The target here is a MarR family protein from Natrialbaceae, a family of salt-loving archaea; the sequence may be only one domain of the full protein. MarR proteins are best known as transcription regulators that bind DNA. Target sequence: MPEQLPEKVADEPPAARLVYLALEDGPMTVEEIVDCTGLSKKSIRDSGRLLENKGVLEIKTHPRDARKGQYRRHRSSW

The binder is a nanobody, a single antibody domain that meets its target mostly through three loops, CDR1, CDR2 and CDR3. Residues are numbered straight along each chain, not by an antibody scheme. Starting design: QVQLVESGGGLVQVGGSLRLSCVVSGSISVLLLMGWYRQAPGKRREMVADIGPLGGATYAGSVKGRFTISRDNAKKTSYLQMNNVKPEDTGVYYCRLRRKKDYWGQGTQVTVSS

In silico complex, binder last:
């Protein structure tokens, strides 16, 4: 089935929409999102903050490396 | 189950043109970064071209100006237009879809003859 964007995400800039869609596969680091989208790290981090502020994404410390962030879709937005 | 199927390979004369296609099937909602790679006999698989989900393309130096990568997201398809082909372009061409994990096609043979 095609992925649908939540209303809070559908009108955001293309980079933010793309970051959200990439996380369909589960949690990712910034490096993993770069590898599958080609976006810059700055664009991903800016998009992540925007989406986190809207409550559709959360950024947590990576379980194996506290210096890395792990991006994931926020469950409570459902 | 995600599958990538390449087509369009074959025999082409030096200086000629060929268009490769890669159709992605399976339960994914959006294509992300897609690419074309090639492997000549006895050599490692090398990147030929990548195309981002927003259309930005990157090329290996050896093909820049001769090859064009494109995509049709509605058809879940990537294309590689090969123009002015050279003998060194001979090899098996593989489609790559980059998500959290990598997906690869089985490859399509391109043979450049004089």
């Amino acid at each position: 089935m095609p992925e649908q964007l939540p209303e809070k995400v559908a009108d955001e800039p293309p980079a933010a929409r793309l970051v959200y869609l990439a996380l369909e596969d589960g949690p990712m680091t910034v490096e993993e999102i770069v590898d599958c989208t080609g976006l810059s790290k700055k664009s991903i981090r800016d998009s992540g903050r925007l989406l986190e502020n809207k409550g559709v994404l959360e950024i947590k410390t990576h379980p194996r490396d506290a210096r890395k962030g792990q991006y994931r879709r926020h469950r409570s937005s459902w | 189950q995600v599958q990538l199927v390449e087509s369009g390979g074959g025999l082409v004369q030096v200086g000629g043109s060929l268009r490769l296609s890669c159709v992605v099937s399976g339960s994914i909602s959006v294509l992300l970064l897609m690419g074309w790679y090639r492997q000549a006999p006895g050599k490692r698989r090398e990147m030929v071209a990548d195309i981002g989900p927003l259309g930005g393309a990157t090329y290996a130096g050896s093909v820049k100006g001769r090859f064009t990568i494109s995509r049709d997201n509605a058809k879940k398809t990537s294309y590689l237009q090969m123009n002015n082909v050279k003998p060194e372009d001979t090899g098996v061409y593989y489609c790559r879809l980059r998500r959290k994990k990598d997906y690869w096609g089985q490859g399509t043979q391109v043979t450049v003859s004089s």

Everything below, structures and outcomes alike, was computed rather than measured, so read each binding effect as a prediction from a model.

In the modelled complex, all three loops take part. In CDR1, the binder's Ser29 sits by the target's Pro2 and Glu3 and hydrogen-bonds to Glu24, while Val30 rests on the target's Leu21. Binder Leu32 lies against the target's Ala22 and Cys36, and Leu33 touches Cys36 and shares a backbone hydrogen bond with it. In CDR2, binder Pro53 meets the target's Leu18 and Thr37, and Leu54 meets Pro14. CDR3 brings positive charge to an acidic stretch: binder Arg98 pairs with the target's Asp35, Arg99 pairs with Glu24 and Asp25, and Lys100 lies over Asp25 and Met28, with its side chain hydrogen-bonded to the backbone of Pro27 and its own backbone bonded to Asp25.

Mutations were tried on the running best, the strongest predicted binder so far. A candidate took over that place only if it was predicted to bind better.

The first candidate evaluated was R99G, in CDR3. This binder is predicted to bind far more weakly than the running best. Arg99 had made salt bridges to the target's Glu24 and Asp25. Glycine has no side chain, so it can't replace that charge, which probably accounts for much of the loss, though the model did not place the new residue reliably.

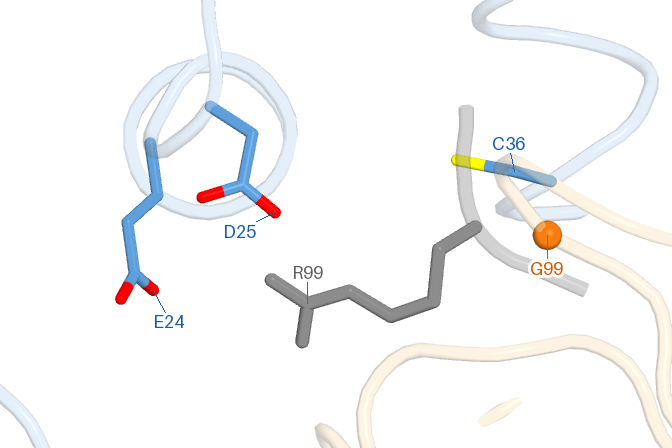
R99G in close-up, with the old side chain in gray, the new residue in orange and the target's Glu24, Asp25 and Cys36 in blue. The close-ups each come from a single predicted structure, whose polar contacts are dashed; some don't hold up in repeat predictions, and the text doesn't count them.

Next came P53L + R99V, one mutation in CDR2 and one in CDR3. Together the changes seem to hurt predicted binding, so the running best stayed. Pro53 had touched the target's Leu18 and Thr37, and Arg99 had held its two acids. Valine is uncharged and can't form those salt bridges, a likely part of the problem. The share owed to the larger leucine at 53 is unknown, since the two were tested together and neither new contact was modelled with confidence.

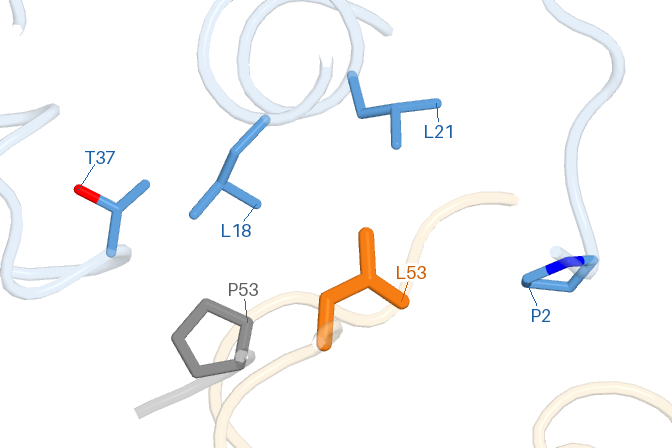
P53L in close-up, near the target's Pro2, Leu18, Leu21 and Thr37.

The following candidate, L32E + L33I, changed two neighbors in CDR1. On this prediction, the pair would make binding much weaker. Leu32 had rested on the target's Ala22 and Cys36, and Leu33 on Cys36. Isoleucine is close to leucine in size and greasiness, but glutamate puts a negative charge where an oily side chain had been. That is the more obvious suspect, though the pair can't prove it, and the new contacts were not clearly resolved.

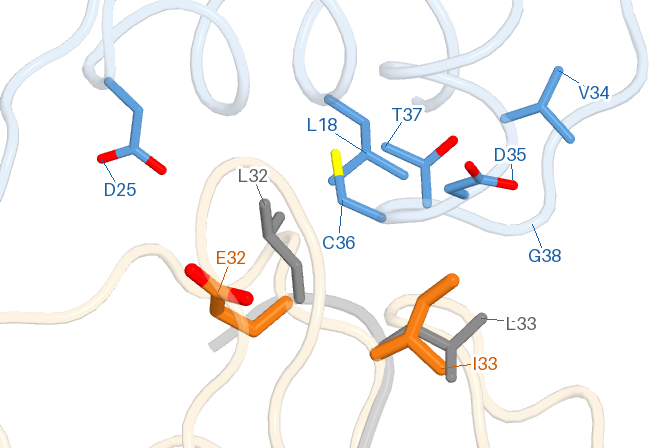
L32E and L33I laid onto the earlier design's pose, with the target's Leu18, Asp25, Val34, Asp35, Cys36, Thr37 and Gly38.

K100R swapped one positive side chain for another in CDR3. When it is introduced into the running best, predicted binding to the target is weakened. Lys100 had touched the target's Asp25 and Met28 and bonded to the backbone of Pro27. Arginine keeps the charge but is bulkier, so charge alone may not be enough here. Its own contacts could not be read with confidence, which leaves that as a guess.

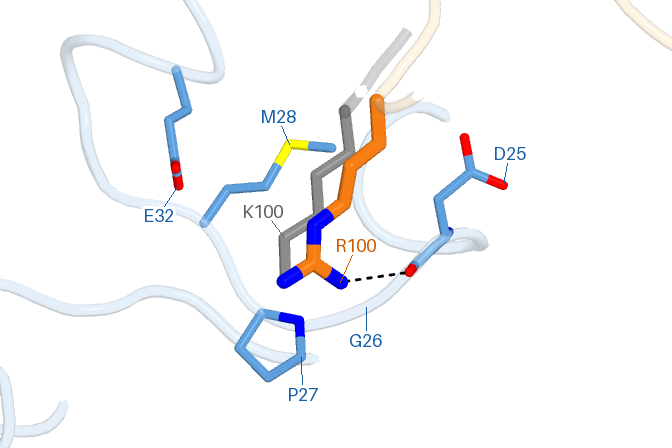
K100R in close-up, beside the target's Asp25, Gly26, Pro27, Met28 and Glu32.

S29D + L54F paired a CDR1 mutation with one in CDR2. It leaves the binder's predicted hold on the target looser than the running best's. Ser29 had sat among the target's Pro2, Glu3 and Glu24, and an aspartate there would bring negative charge toward two glutamates, which should repel it. Leu54 had touched Pro14, and phenylalanine is larger. The model settled neither new contact, and the blame can't be divided.

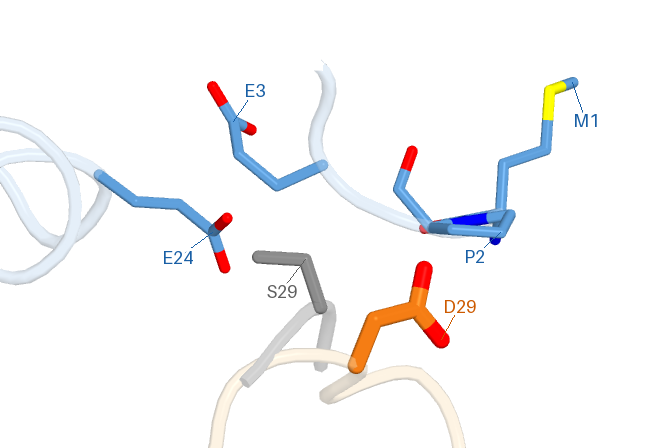
S29D laid onto the earlier design's pose, facing the target's Met1, Pro2, Glu3 and Glu24.

Also evaluated was K100S, which returned to CDR3. This binder is predicted to bind more weakly than the running best. Serine is short and neutral, so it probably can't do what Lys100 did across the target's Asp25, Pro27 and Met28. No dependable contact was modelled for the serine.

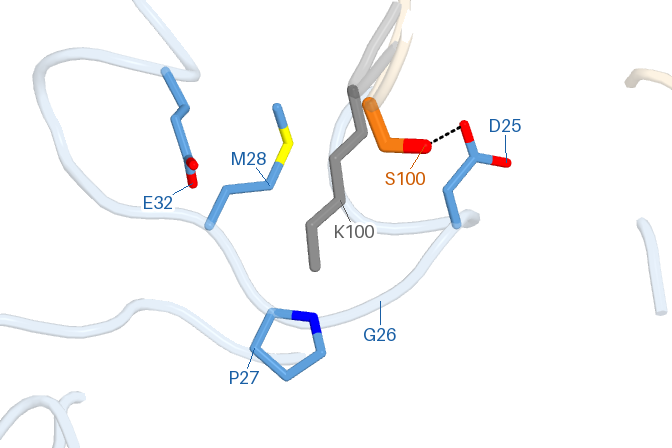
K100S in close-up, with the target's Asp25, Gly26, Pro27, Met28 and Glu32.

S29Y placed a large aromatic ring in CDR1. The change seems to hurt predicted binding. Tyr29 touched the target's Met1 and Pro2, but the contact with Glu3 and the hydrogen bond to Glu24 were gone. A small polar residue appears to suit this acidic corner better than a bulky ring.

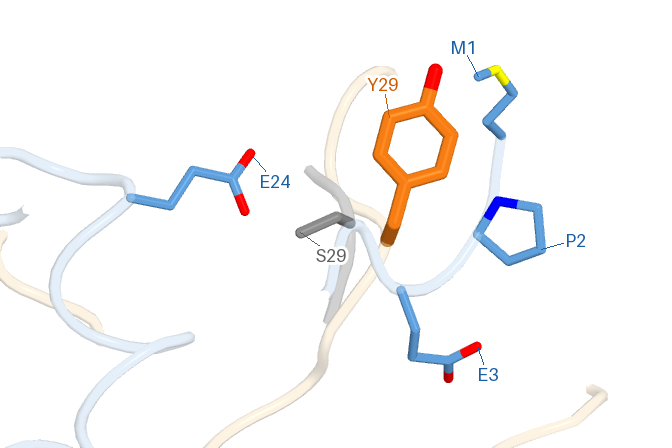
S29Y in close-up, near the target's Met1, Pro2, Glu3 and Glu24.

G52T gave CDR2 a side chain where there had been none. On this prediction, it would make binding stronger, and it became the running best. The direct evidence is thin: Gly52 had only grazed the target's Thr37, and Thr52 only grazed Thr37 and Gly38. Elsewhere, binder Ser29 gained a backbone hydrogen bond to Glu24 but lost its contacts with Pro2 and Glu3. A small polar side chain may simply fit this spot, but the contacts don't fully explain the gain.

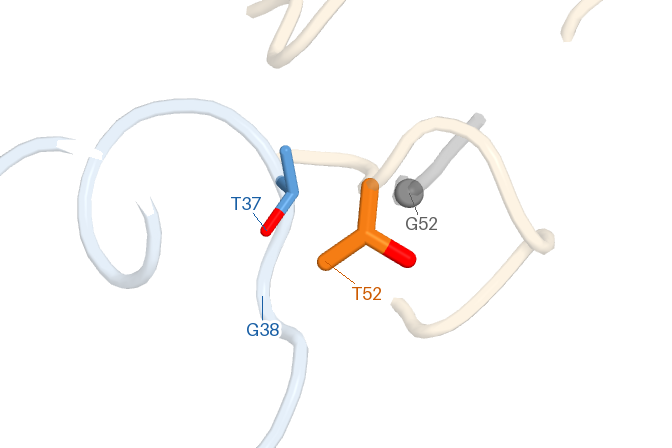
G52T in close-up, with the target's Thr37 and Gly38.

V30I added a little bulk in CDR1. When it is introduced into the running best, predicted binding is left essentially unchanged, so the mutation was not kept. Ile30 rested on the target's Leu21 just as Val30 had, which fits two greasy side chains of similar shape. The backbone bond from binder Lys100 to Asp25 disappeared, at no visible cost.

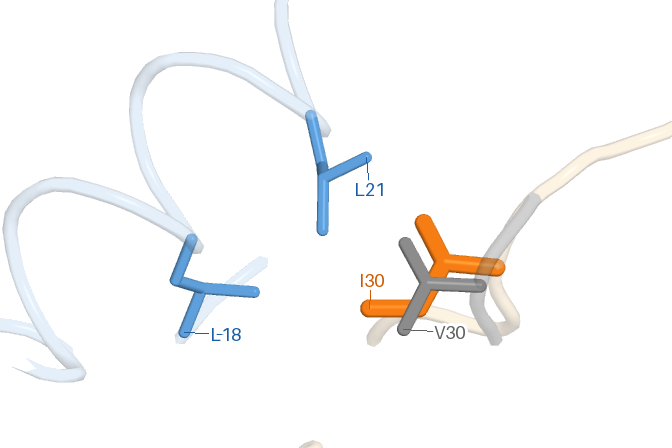
V30I in close-up, against the target's Leu18 and Leu21.

I28L traded one oily residue for another at the edge of CDR1. It leaves the binder's predicted hold on the target tighter than before, and it was carried forward. Ile28 had only skimmed the target's Glu24; Leu28 skimmed Glu24 and Met1. Leucine has the same size but a different shape, and may reach Met1 a little better. Such light contacts are a weak explanation for the improvement.

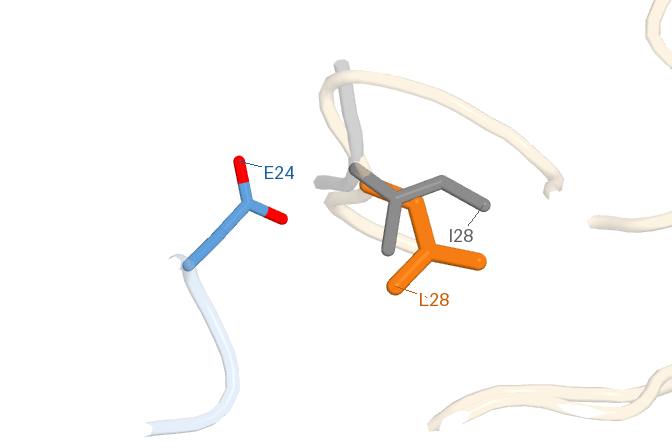
I28L in close-up, next to the target's Glu24.

R98V + R99H, both in CDR3, were evaluated together. This binder is predicted to bind far more weakly than the running best. Val98 still touched the target's Asp35 and Cys36, as Arg98 had. His99 kept a hydrogen bond to Asp25 but lost the salt bridges to Glu24 and Asp25. Binder Pro53 also let go of Thr37, and Lys100 of Asp25. Stripping positive charge from a loop that faces acids is the likely cause, though the share of each mutation is unknown.

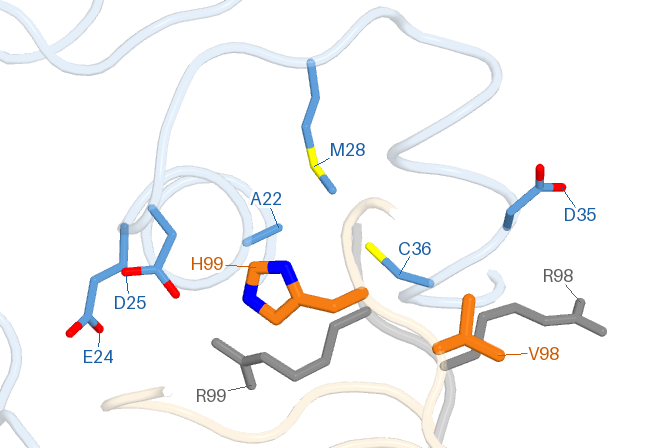
R98V and R99H in close-up, with the target's Ala22, Glu24, Asp25, Met28, Asp35 and Cys36.

L54M + R99K made two conservative swaps, in CDR2 and CDR3. The changes seem to hurt predicted binding. Met54 still rested on the target's Leu18, and Lys99 kept salt bridges to both Glu24 and Asp25, though it no longer lay against Asp25 as Arg99 had. Binder Thr52 even gained contact with Thr37, while Lys100 lost its backbone bond to Asp25. Lysine's smaller head may cover less of the acidic patch, but these contacts explain the loss only partly, and the pair was not split.

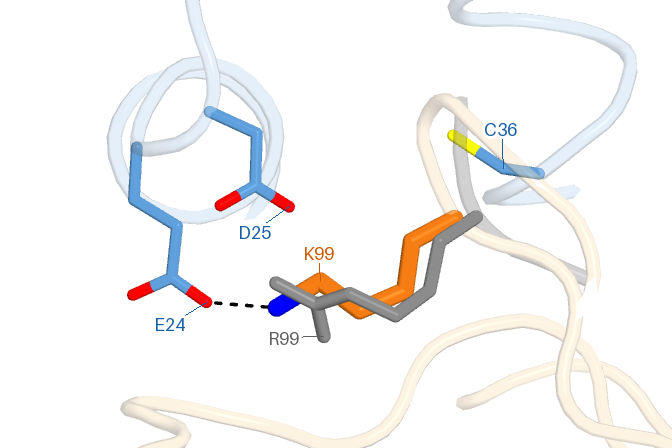
R99K in close-up, near the target's Glu24, Asp25 and Cys36.

P53A + D102S touched CDR2 and CDR3. On this prediction, the pair would make binding stronger, and both mutations were carried forward. Ala53 kept Pro53's contacts with the target's Leu18 and Thr37 and added a backbone hydrogen bond with Cys36. Next to it, Thr52 now bonded through its side chain to the backbone of Thr37 and lay against Thr37 and Gly38. In exchange, Arg99 and Lys100 lost some contact with Asp25 and Met28. Neither Asp102 nor Ser102 held a steady contact, yet removing a negative charge near an acidic target could also help, so the credit stays shared.

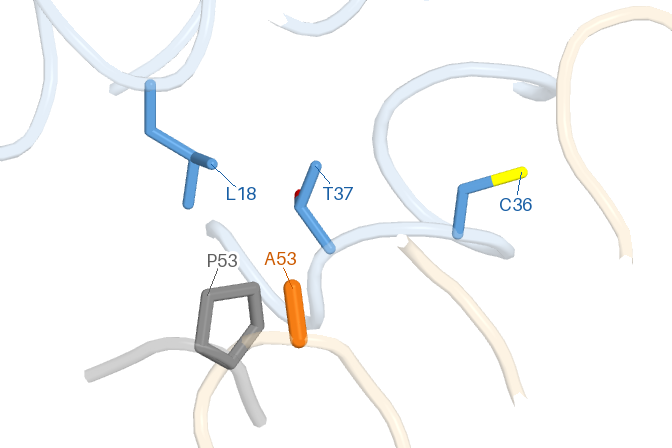
P53A in close-up, with the target's Leu18, Cys36 and Thr37.

L32P tested CDR1's Leu32 alone. When it is introduced into the running best, predicted binding is severely weakened. Leu32 had rested on the target's Ala22 and Cys36. Proline is smaller and far more rigid, so it probably fills that greasy contact poorly and may disturb the loop, but its modelled position was too uncertain to show how.

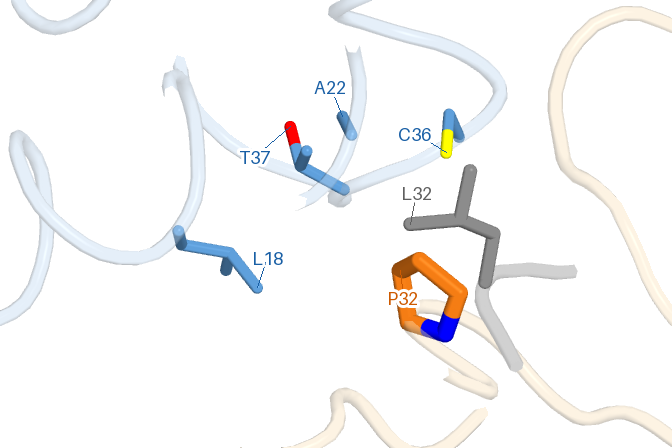
L32P in close-up, near the target's Leu18, Ala22, Cys36 and Thr37.

R98T removed one charge from CDR3. It leaves the binder's predicted hold on the target looser than the running best's. Arg98 had paired with the target's Asp35 and rested on Cys36, whereas Thr98 only grazed Cys36. Threonine is short and neutral, so losing the salt bridge is the natural explanation.

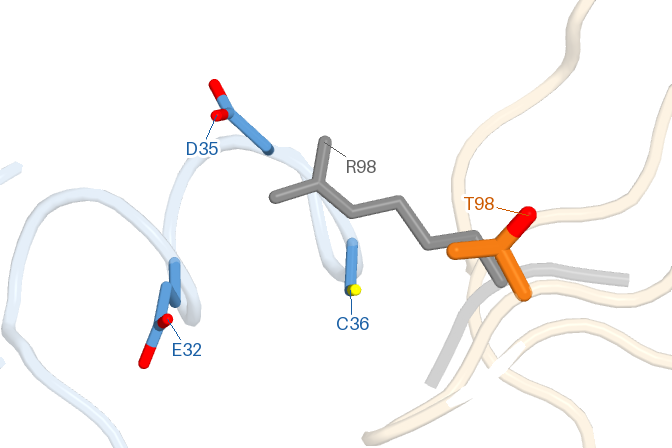
R98T in close-up, facing the target's Glu32, Asp35 and Cys36.

Another candidate evaluated was T52L, in CDR2. This binder is predicted to bind far more weakly than the running best. Leu52 still touched the target's Gly38 but lost Thr52's contact with Thr37 and the bond to its backbone, which leucine's oily side chain can't make. The backbone bonds from binder Ala53 to Cys36 and from Leu54 to Thr37 went too. Arg99 and Lys100 regained contacts with Asp25 and Met28, evidently not enough to compensate.

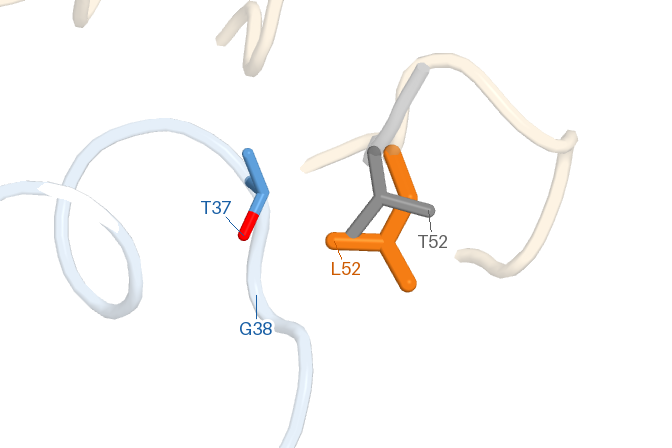
T52L, with the old binder laid onto the new pose, beside the target's Thr37 and Gly38.

L54F put an aromatic ring in CDR2, this time by itself. The change seems to hurt predicted binding badly. In the running best, Leu54 touched the target's Leu18, Thr37 and Leu39 and shared a backbone bond with Thr37. Phe54 met Pro14 and Leu18 instead, and Thr52 lost its contacts with Thr37 and Gly38. The ring is probably too large for the space. New CDR3 contacts with Asp25 and Asp35 did not make up for it.

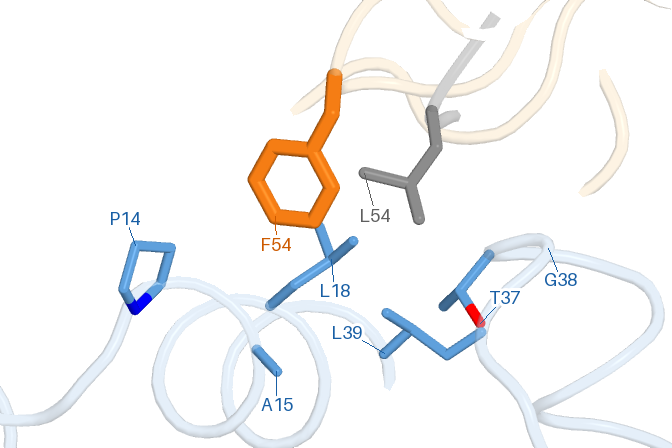
L54F in close-up, with the target's Pro14, Ala15, Leu18, Thr37, Gly38 and Leu39.

L54Q kept roughly the same size but made the side chain polar. On this prediction, it would make binding weaker. Gln54 held on to the target's Thr37 and Leu39 and kept the backbone bond with Thr37, but it lost contact with Leu18. A polar side chain is a poor partner for an oily leucine, which may be the whole story.

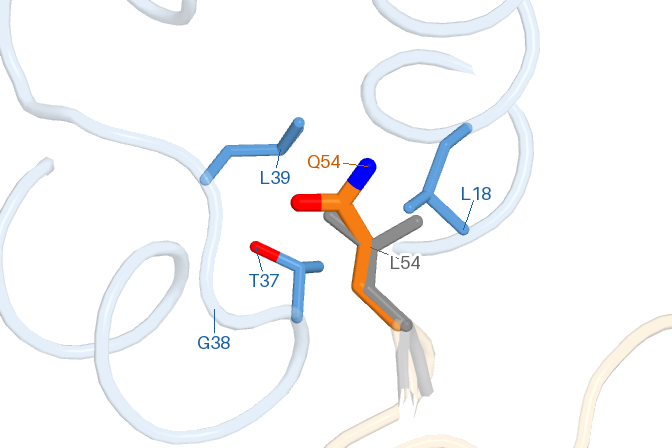
L54Q in close-up, near the target's Leu18, Thr37, Gly38 and Leu39.

T52W + K100L changed CDR2 and CDR3 together. When the pair is introduced into the running best, predicted binding is weakened by a large margin. Trp52 touched the target's Cys36, Thr37 and Gly38 but lost the side-chain bond to Thr37's backbone, and the backbone bonds from binder Ala53 and Leu54 vanished. Leu100 gained a backbone bond to Asp25 and touched Met28, but it gave up lysine's charge and its bond to the backbone of Pro27. Bulk at 52 and lost charge at 100 are both plausible causes, and the pair can't separate them.

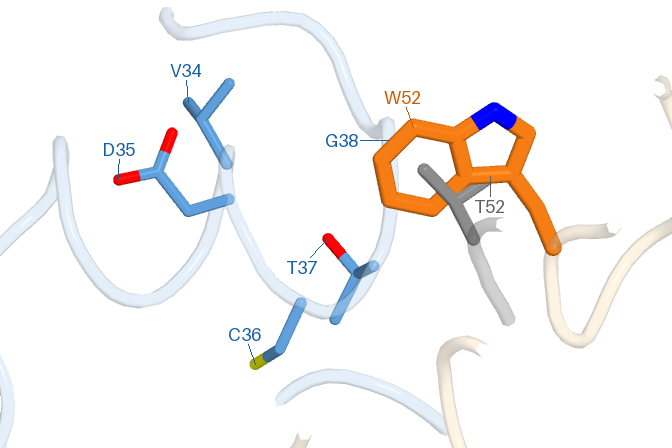
T52W in close-up, against the target's Val34, Asp35, Cys36, Thr37 and Gly38.

That leaves the candidate with P53A + D102S as the overall best. It carries I28L, G52T, P53A and D102S, and is predicted to bind far better than the starting design, with moderate confidence in its modelled interface. Final design: QVQLVESGGGLVQVGGSLRLSCVVSGSLSVLLLMGWYRQAPGKRREMVADITALGGATYAGSVKGRFTISRDNAKKTSYLQMNNVKPEDTGVYYCRLRRKKSYWGQGTQVTVSS

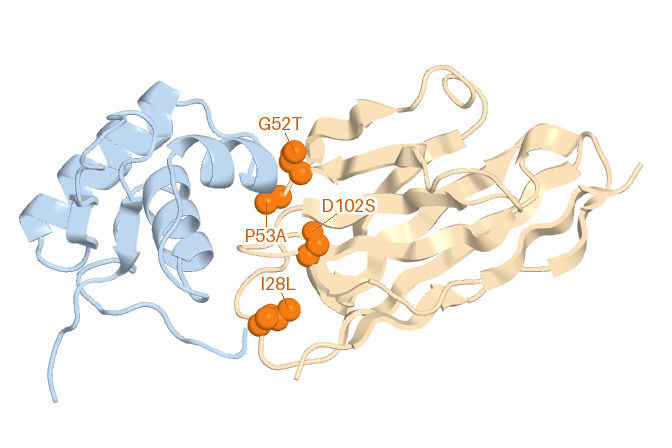
The whole final complex, with the target in pale blue, the binder in pale orange and the side chains that differ from the start as orange spheres.

What does this target want from a binder? The predictions favor positive charge in CDR3, facing the target's Glu24, Asp25 and Asp35. Arginine did best at 98 and 99, and every replacement tried there came out worse, alone or in a pair. Lysine did best at 100, where even arginine lost ground.

In CDR2, they favor a small polar threonine at 52, within reach of the target's Thr37 and Gly38; leucine fared much worse, as did tryptophan in a pair. Leucine suits 54, next to Leu18, Thr37 and Leu39, while an aromatic or polar side chain there is best avoided. Alanine at 53 looks promising, but it was only tested alongside D102S.

In CDR1, an oily leucine at 32 belongs against Ala22 and Cys36, and a small, uncharged serine at 29 suits the corner near Glu3 and Glu24. Position 30 accepts valine or isoleucine equally, and leucine at 28 is a modest contact with a predicted benefit.

One caution applies throughout: more contacts did not always mean a better prediction. The backbone bond from Lys100 to Asp25 was missing from the best design and present in several much weaker ones. In this set, keeping CDR2 snug against Thr37 went along with stronger predicted binding more reliably than that bond did.